# Fitting a nanobody to the strands of a Stenotrophomonas pilin

The face of a β-sheet offers a binder an awkward mixture. At this site on a pilin from an unclassified Stenotrophomonas, small hydrophobic side chains lie among acids, amides and an arginine, so a nanobody has to cover nonpolar surface while accommodating the charges beside it.

Target sequence: MAAALAEVAPGKVGVEALLAEGADLENATAEALGLPATGSRCQSFDVAVDATADQARLVCNLKDDATYGVGGFSLSLVRSGAGVWNCESDVGDKSLLPEACRT

Starting nanobody: QVQLVETGGGLVQAGGSLRLSCAASGNTRYIHTMGWYRQAPGKQRELVAAILEAGFPNYADSVQGRFTISRDNAKNAVYLQMNSLTPEDTAVYFCNALVISLIPGVGFYDYWGQGTQVTVSS

Folding the sequences together gives this model.
């Protein structure tokens, strides 16, 4: 799980640049933010940005893993309007998450 | 608001095939996942298949190898090709879309269609 967090984290720099420049939201894509099509732990990435509220979500779509048991889980980095980034995940067993993503 | 409209349900004989379609309209920006759930009488609604925006599918074990999900992002549409149908596949099939939420602590919003009946006769 720490690897998944490390794979999505570079997108934060792109989001900060996007918000600072007031750039077109059409450029708020995983590719435009420098995220790869697929990572080692992330099957793919998704991005959502609200430039009016200065909010964003960077989503790592986790690869299937016997430990998680069910496909379709994600790990996200979420930016508040104040510029604070937090980690969130829908993985049910919180002991599987990096410490920064536990509640 | 996202609105989902299913088509393609109906009555089919065992061993037959059906193709379900679902189109999304409204505020379709940041749709993350589209998919299909089903509910048979007296049972809980269950996942059948889901597909990410990037085209990565996920299937329930009971349909693996028989059903194929696909997605057309330009049309905001998802399709379910159902082959080798059995009476156990009889259910109401619901289209589902997950939309990314920017609200901390709320990961995704769920949207649902009205459902389409699939009946497989022996």
């Amino acid at each position: 799980m720490a690897a998944a967090l490390a794979e999505v984290a570079p997108g934060k720099v792109g989001v900060e640049a996007l918000l600072a420049e007031g750039a077109d939201l059409e450029n708020a894509t995983a590719e435009a933010l420098g995220l790869p099509a697929t990572g080692s732990r992330c099957q793919s990435f998704d991005v959502a940005v609200d430039a009016t509220a200065d909010q964003a979500r960077l989503v790592c779509n986790l690869k299937d893993d016997a430990t998680y048991g069910v496909g379709g889980f994600s790990l996200s980095l979420v930016r508040s309007g104040a510029g604070v980034w937090n980690c969130e995940s829908d993985v049910g067993d919180k002991s599987l998450l990096p410490e920064a993503c536990r509640t | 608001q996202v609105q989902l409209v299913e088509t393609g349900g109906g009555l089919v004989q065992a061993g037959g095939s059906l193709r379900l379609s679902c189109a999304a309209s409204g505020n379709t920006r940041y749709i993350h996942t589209m998919g299909w759930y089903r509910q048979a009488p007296g049972k809980q609604r269950e996942l059948v298949a889901a597909i990410l925006e990037a085209g990565f599918p996920n299937y329930a074990d009971s349909v693996q190898g028989r059903f194929t999900i696909s997605r057309d992002n330009a049309k905001n549409a998802v399709y379910l090709q159902m082959n080798s149908l059995t009476p156990e596949d009889t259910a109401v099939y619901f289209c589902n879309a997950l939309v990314i939420s920017l609200i901390p602590g709320v990961g995704f919003y769920d949207y649902w269609g009205q459902g389409t009946q699939v009946t497989v006769s022996s």

Every structure and binding effect described here is a computational prediction, not a measurement. Residues are numbered sequentially along each chain, not by an antibody convention. Substitutions are always in the nanobody, and each mutant is compared with its parent, the best design up to that point.

## Mutant 1: Y30E and G107Y

In CDR1, Tyr30 lies against the target's Val47 and Ala48 and hydrogen-bonds to the Val49 backbone. In CDR3, Gly107 only grazes the target's Arg57. If the binder undergoes Y30E and G107Y, its complex is predicted to form far less readily. No reliable pose emerges. A carboxylate may suit the nonpolar patch poorly, or the new ring may crowd CDR3; the pair cannot be separated.

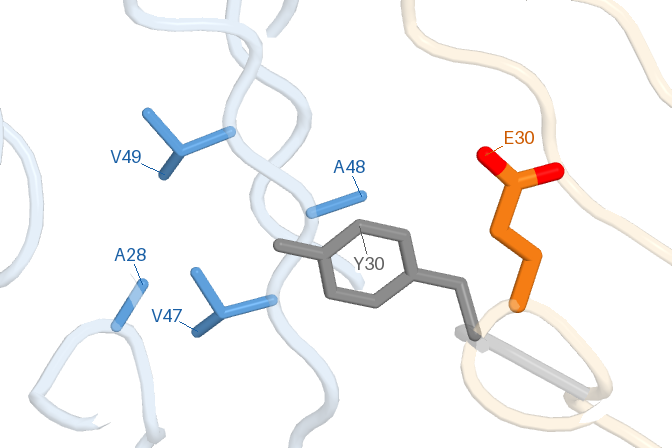
Y30E near target Val47, Ala48 and Val49, overlaid on the parent's pose, with the old side chain gray, the new one orange and target residues blue. Dashes in these pictures mark polar contacts in a single prediction; some don't hold up in repeat predictions, and the text doesn't count them.

## Mutant 2: F56Y

Phe56 in CDR2 rests on the target's Gln43 and Ser44. Summary for F56Y: a neutral change in predicted binding. Tyrosine covers the same residues, and its hydroxyl appears to add nothing. The parent stays.

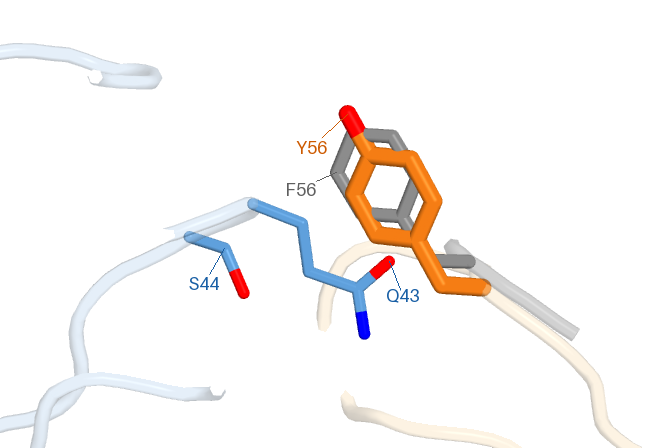
F56Y beside target Gln43 and Ser44.

## Mutant 3: S101W

Ser101 in CDR3 makes a backbone hydrogen bond to the target's Arg57. With S101W in place, the binder is predicted to underperform the parent by a wide margin. Its position on the target becomes uncertain. A backbone bond needs close approach, which a bulky indole may prevent.

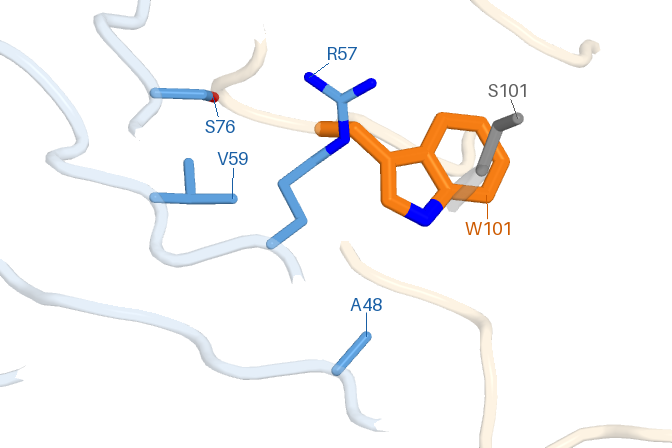
S101W overlaid on the parent's pose, with target Ala48, Arg57, Val59 and Ser76.

## Mutant 4: L52F and G105K

Leu52 in CDR2 touches the target's Asn61, while Gly105 in CDR3 bonds through its backbone to the target's Glu88. As far as predicted binding goes, L52F with G105K is severely detrimental. There is no dependable complex to inspect. Both side chains grow, and either could disturb the fit.

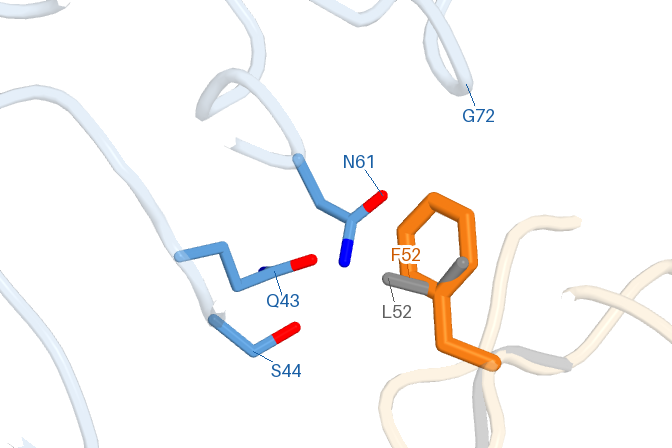
L52F overlaid on the parent's pose, with target Gln43, Ser44, Asn61 and Gly72.

## Mutant 5: I100F and L102I

In CDR3, Ile100 contacts the target's Ala48 and Arg57, and Leu102 nestles among Ala48, Asp50, Gln55, Ala56 and Arg57. With I100F and L102I, the binder is expected to hold the target much less firmly. No convincing pose is found. Both positions remain hydrophobic, so shape is the likely problem, whether the larger ring or the branch moved closer to the backbone.

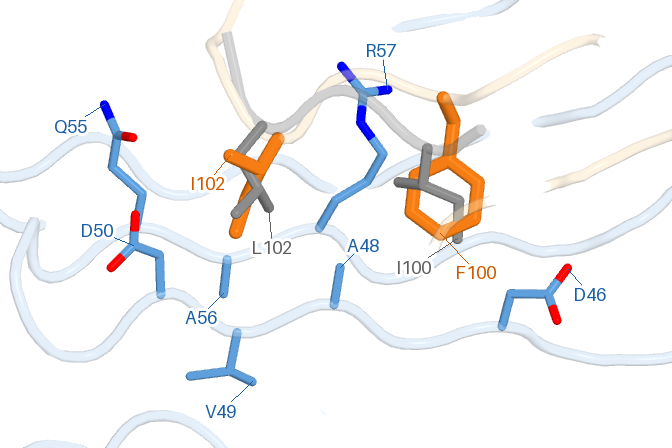
I100F and L102I among target Asp46, Ala48, Asp50, Gln55 and Arg57.

## Mutant 6: Y30F and H32Y

Tyr30 meets the target's Val47, Ala48 and Val49 backbone. Its CDR1 neighbor His32 lies on the target's Asp46 and hydrogen-bonds to Asn61. Y30F and H32Y, when placed in the parent, shift predicted binding favorably.

Phe30 keeps only Ala48, but the binder's Arg29 takes over the bond to the Val49 backbone. Tyr32 retains the Asn61 bond and spreads over Asp46, Val59 and Asn61. That broader coverage may explain the gain, though this mutant cannot apportion credit. Both substitutions enter the new parent.

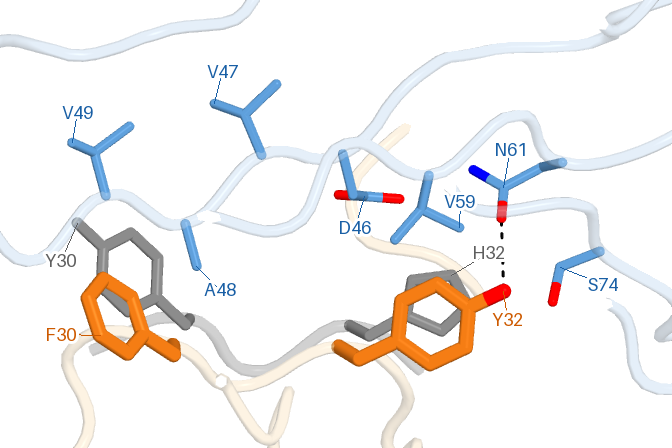
Y30F and H32Y with target Asp46, Val47, Ala48, Val49, Val59 and Asn61.

## Mutant 7: E53K

Glu53 in CDR2 sits close to the target's Asp46, acid beside acid. If the binder undergoes E53K, the complex is predicted to form more readily. Lys53 hardly contacts Asp46, so the benefit probably comes from relieving repulsion, perhaps with some attraction at a distance. Lys53 is carried forward.

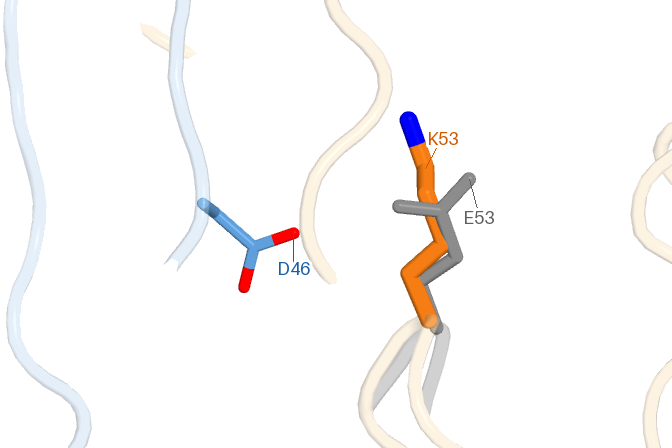
E53K near target Asp46.

## Mutant 8: Y32L and K53R

Tyr32 spans the target's Asp46, Val59 and Asn61, hydrogen-bonding to the last, and Lys53 just brushes Asp46. Summary for Y32L with K53R: a predicted setback. Arg53 forms a salt bridge with Asp46, but Leu32 touches only Asp46. The loss of Val59 and Asn61 plausibly outweighs the new ion pair, although arginine's own effect is not isolated.

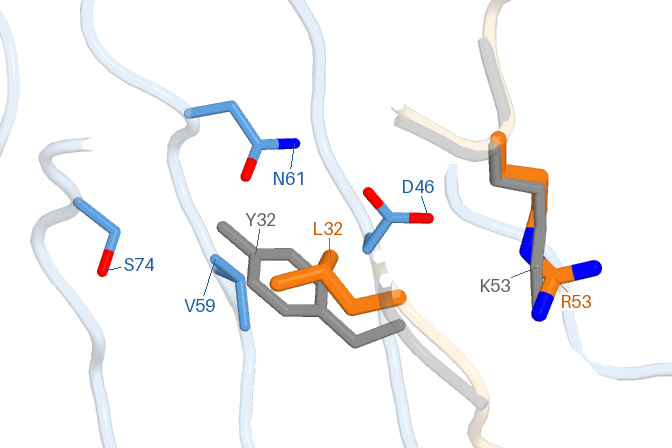
Y32L and K53R with target Asp46, Val59, Asn61 and Ser74.

## Mutant 9: G105R

Gly105 meets the target's Glu88 through a backbone hydrogen bond. With G105R in place, the binder is predicted to match the parent. The bond survives, no salt bridge appears, and the binder's Pro104 loses contact with the target's Val78. Arginine is not kept. Since a long cation fits here, L52F becomes the likelier culprit in mutant 4, though that mutant had a different parent.

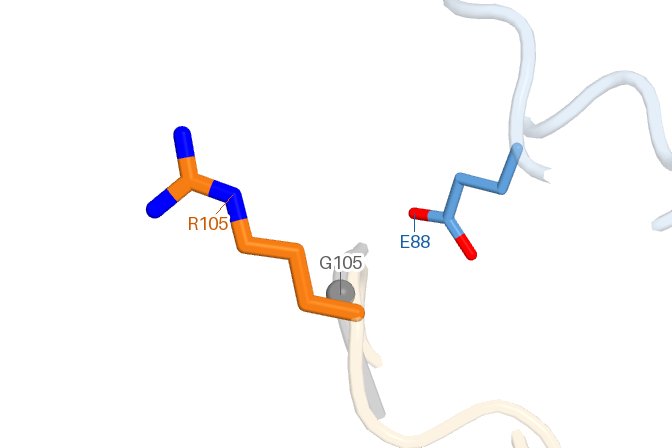
G105R beside target Glu88.

## Mutant 10: Y32H

Tyr32 covers the target's Asp46, Val59 and Asn61, and this substitution restores the starting residue. As far as binding goes, Y32H is predicted to be detrimental. Histidine keeps Asp46 and the Asn61 hydrogen bond but no longer packs against Val59 or Asn61. This isolates a benefit of tyrosine, probably its longer reach, and shows that the hydrogen bond alone is not enough.

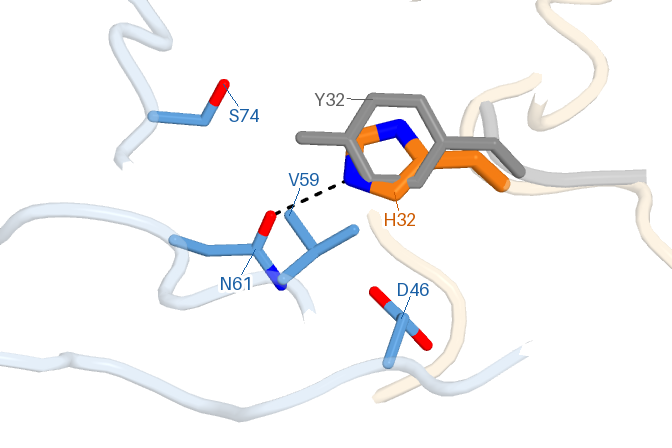
Y32H with target Asp46, Val59, Asn61 and Ser74.

## Mutant 11: L102N

Leu102 occupies the patch formed by the target's Ala48, Asp50, Gln55, Ala56 and Arg57. With L102N, the modelled binder holds the target far less firmly. It finds no trustworthy pose. Asparagine resembles leucine in outline, but its amide is costly to strip of water. Despite its charged residues, this patch seems to present mainly carbon surface.

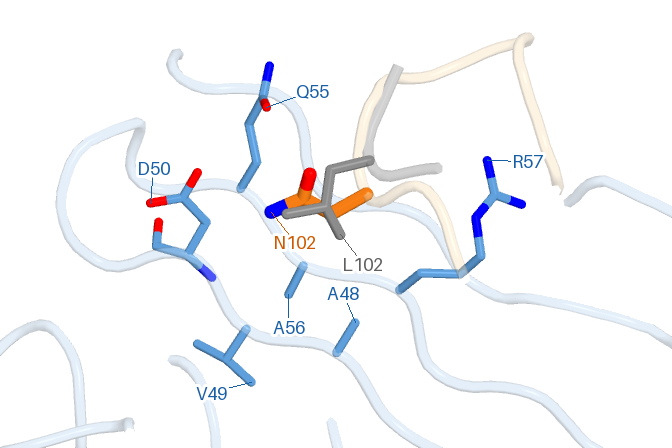
L102N among target Ala48, Asp50, Gln55, Ala56 and Arg57.

## Mutant 12: Y32R

Tyr32 bridges from the target's Asp46 to Val59 and Asn61. Y32R, when placed in the parent, leaves predicted binding about where it was. Arginine keeps Asp46 and the Asn61 hydrogen bond and reaches the backbone of the target's Gly72, while the binder's Ile100 picks up Asp46 and Val59. A long side chain that can hydrogen-bond apparently serves without a ring. Tyr32 stays.

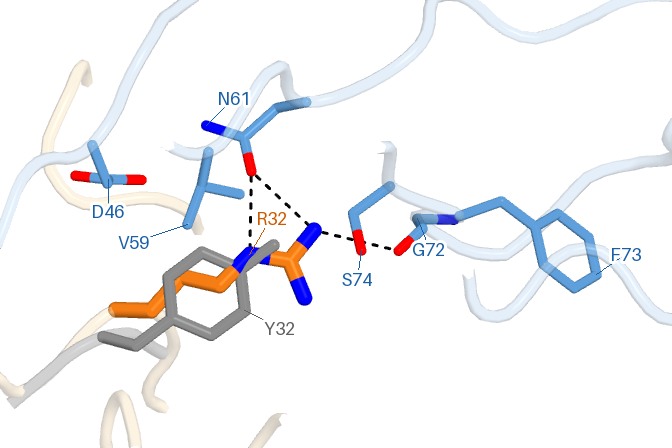
Y32R with target Asp46, Val59, Asn61 and Gly72.

## Mutant 13: G107L

Gly107 makes only glancing contact with the target's Arg57 and Glu88. If the binder undergoes G107L, its complex is expected to form more readily.

Leu107 settles against the target's Glu88 and Asp90. Elsewhere in CDR3, Val106 gains a backbone hydrogen bond to Arg57 and Ile100 reaches Asp46, while Phe108 leaves Val59. Even acidic side chains have methylene groups to pack on, and leucine may use these while steadying a loop that glycine left flexible. This mutant becomes the parent.

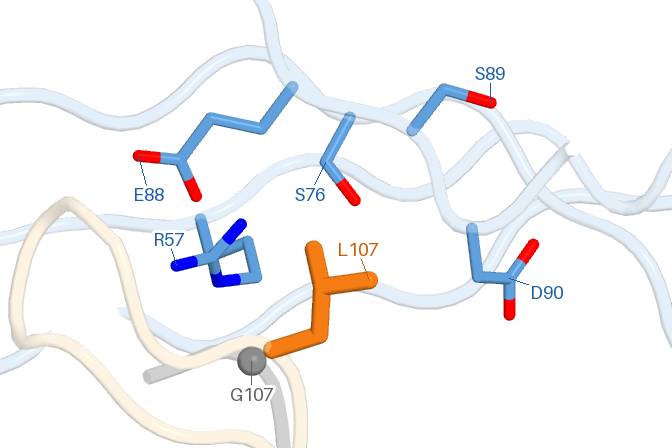
G107L with target Arg57, Glu88, Ser89 and Asp90.

## Mutant 14: L102N

Leu102 still sits between the target's Ala48, Asp50 and the stretch from Gln55 to Arg57, now in a loop carrying Leu107. Summary for L102N in this parent: a large predicted setback. Again the binder cannot be placed with confidence. The added packing at 107 evidently cannot make up for a polar residue at 102.

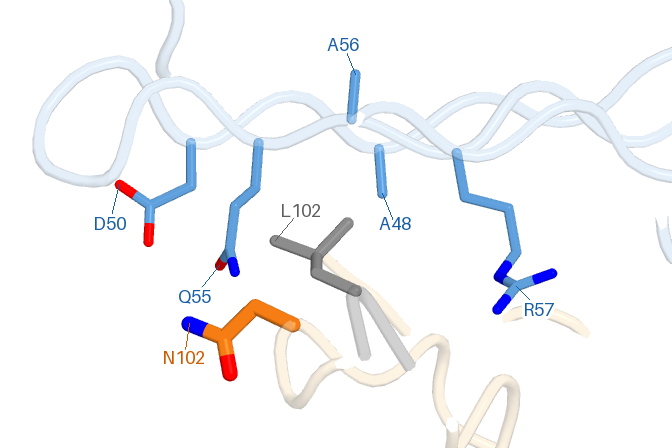
L102N overlaid on the parent's pose, with target Ala48, Asp50, Gln55, Ala56 and Arg57.

## Mutant 15: L102Y

The same leucine, touching target residues from Ala48 across to Ala56 and Arg57, is exchanged for an aromatic. With L102Y in place, the binder is predicted to fall far short of the parent.

Tyr102 contacts Ala48, Val49, Asp50 and Gln55 but loses Ala56 and Arg57. The binder's Arg29, Phe30 and Ile100 gain contacts with the target's Leu25, Ala28 and Val47, respectively, without rescuing it. Taken with asparagine, this suggests that the site needs leucine's compact shape as well as its nonpolar character.

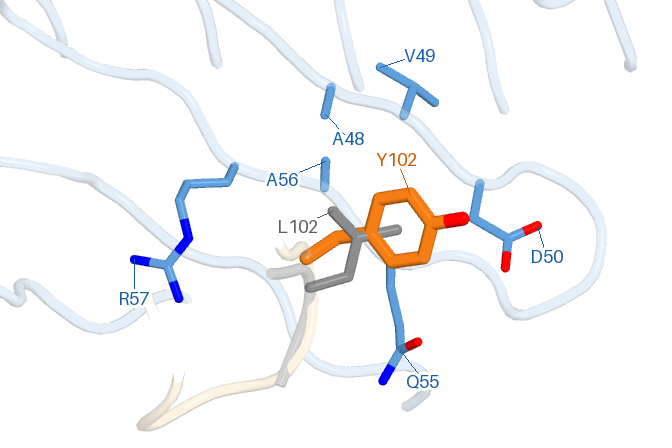
L102Y among target Ala48, Val49, Asp50, Gln55, Ala56 and Arg57.

## Mutant 16: Y32H

Tyr32 lies across the target's Asp46, Val59 and Asn61 in the Leu107 parent too. For predicted binding, Y32H is detrimental here as well. Histidine again keeps just the Asp46 contact and the Asn61 hydrogen bond, so the advantage of the longer side chain seems to persist after the change in CDR3.

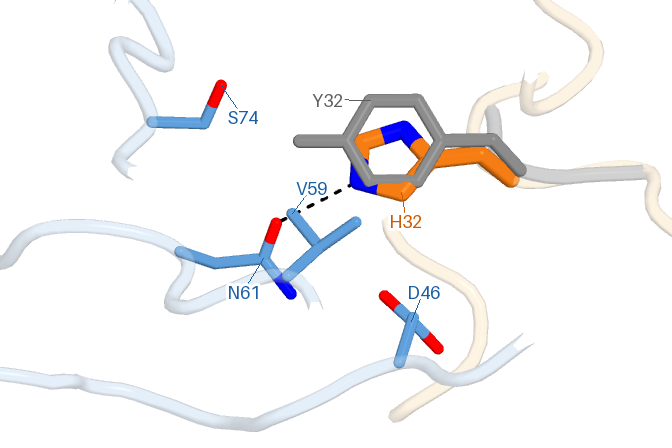
Y32H near target Asp46, Val59, Asn61 and Ser74.

## Mutant 17: P104M

Pro104 in CDR3 rests against the target's Val78. With P104M, the binder is expected to hold the target much more weakly. No credible pose results. Mutant 9 lost the Val78 contact at no clear cost, so proline's more important job may be to shape the loop, aligning its backbone with the target's Arg57 and Glu88.

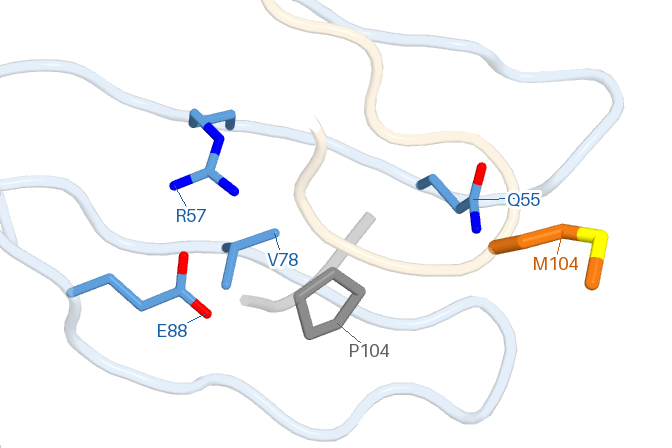
P104M overlaid on the parent's pose, with target Gln55, Arg57, Val78 and Glu88.

## Mutant 18: F108Q

Phe108 in CDR3 only skims the target's Ser74 and Asp90. F108Q, when placed in the parent, shifts predicted binding unfavorably. Gln108 makes no lasting target contact. The binder's Ile100 gains Val47 and Val59, but Tyr32 loses Val59 and Asn61, hydrogen bond included. The phenyl ring may therefore act indirectly, by supporting the binder residues that meet the target.

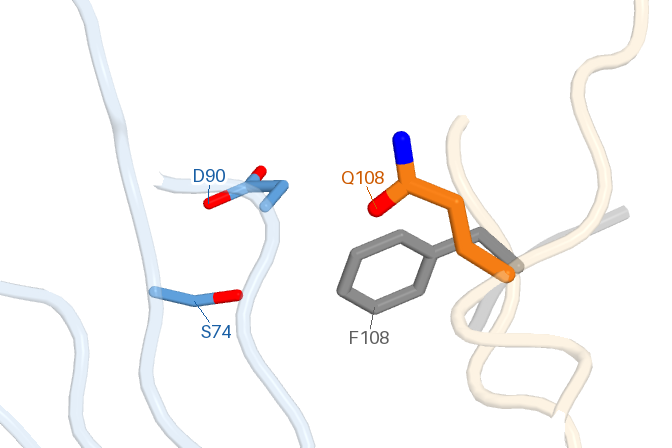
F108Q with target Ser74 and Asp90.

## Mutant 19: F56Y

Phe56 remains against the target's Gln43 and Ser44. If this parent undergoes F56Y, the complex is predicted to form about as readily. Tyr56 makes the same contacts, and the binder's Leu107 additionally touches the target's Ser89. Either ring seems adequate, and Phe56 stays.

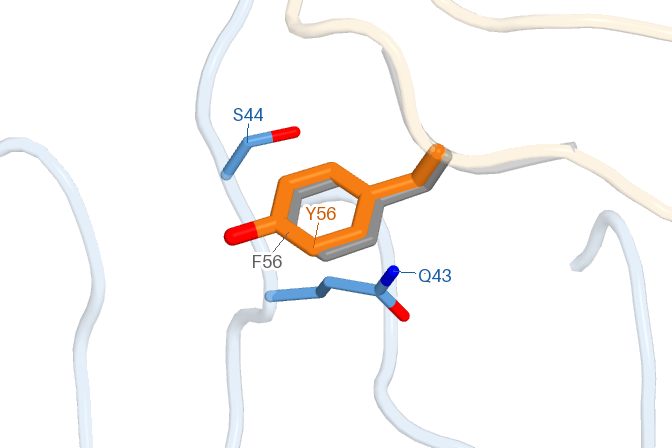
F56Y against target Gln43 and Ser44.

## The best design

Mutant 13 is the best overall, carrying Y30F, H32Y, E53K and G107L. It is predicted to bind far better than the starting nanobody, and its interface is modelled with confidence.

Final nanobody: QVQLVETGGGLVQAGGSLRLSCAASGNTRFIYTMGWYRQAPGKQRELVAAILKAGFPNYADSVQGRFTISRDNAKNAVYLQMNSLTPEDTAVYFCNALVISLIPGVLFYDYWGQGTQVTVSS

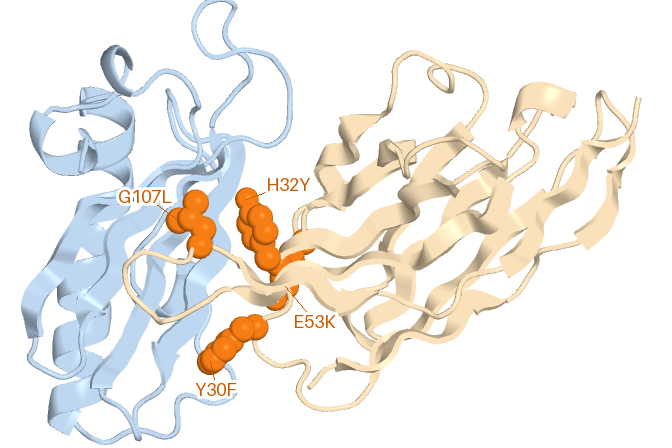
The whole final complex, with the target pale blue, the binder pale orange and side chains that differ from the start shown as orange spheres.

## What this target wants from a binder

The predictions favor a CDR3 that presents its backbone to the target: the binder's Ser101, Ile103 and Val106 bond to Arg57, and Gly105 to Glu88. Around those bonds they favor aliphatic packing, with Ile100 on Asp46, Ala48 and Arg57, Leu102 between Ala48 and the Gln55 to Arg57 strand, and Leu107 on Glu88 and Asp90. Pro104 and Phe108 are worth keeping, probably as structural supports.

In CDR1, they favor a long, hydrogen-bonding side chain at 32, tyrosine or arginine, reaching from the target's Asp46 to Asn61. Phe30 sits acceptably on Ala48, though it is never tested alone. In CDR2, lysine is preferred to glutamate at 53, Leu52 remains on Asn61, and either phenylalanine or tyrosine serves at 56.

The predictions disfavor an acid facing the target's Asp46, histidine at 32, tryptophan at 101, asparagine or tyrosine at 102, methionine at 104 and glutamine at 108. Overall, they favor side chains that fit the carbon surface between this pilin's charges while leaving the CDR3 backbone close enough to make its hydrogen bonds.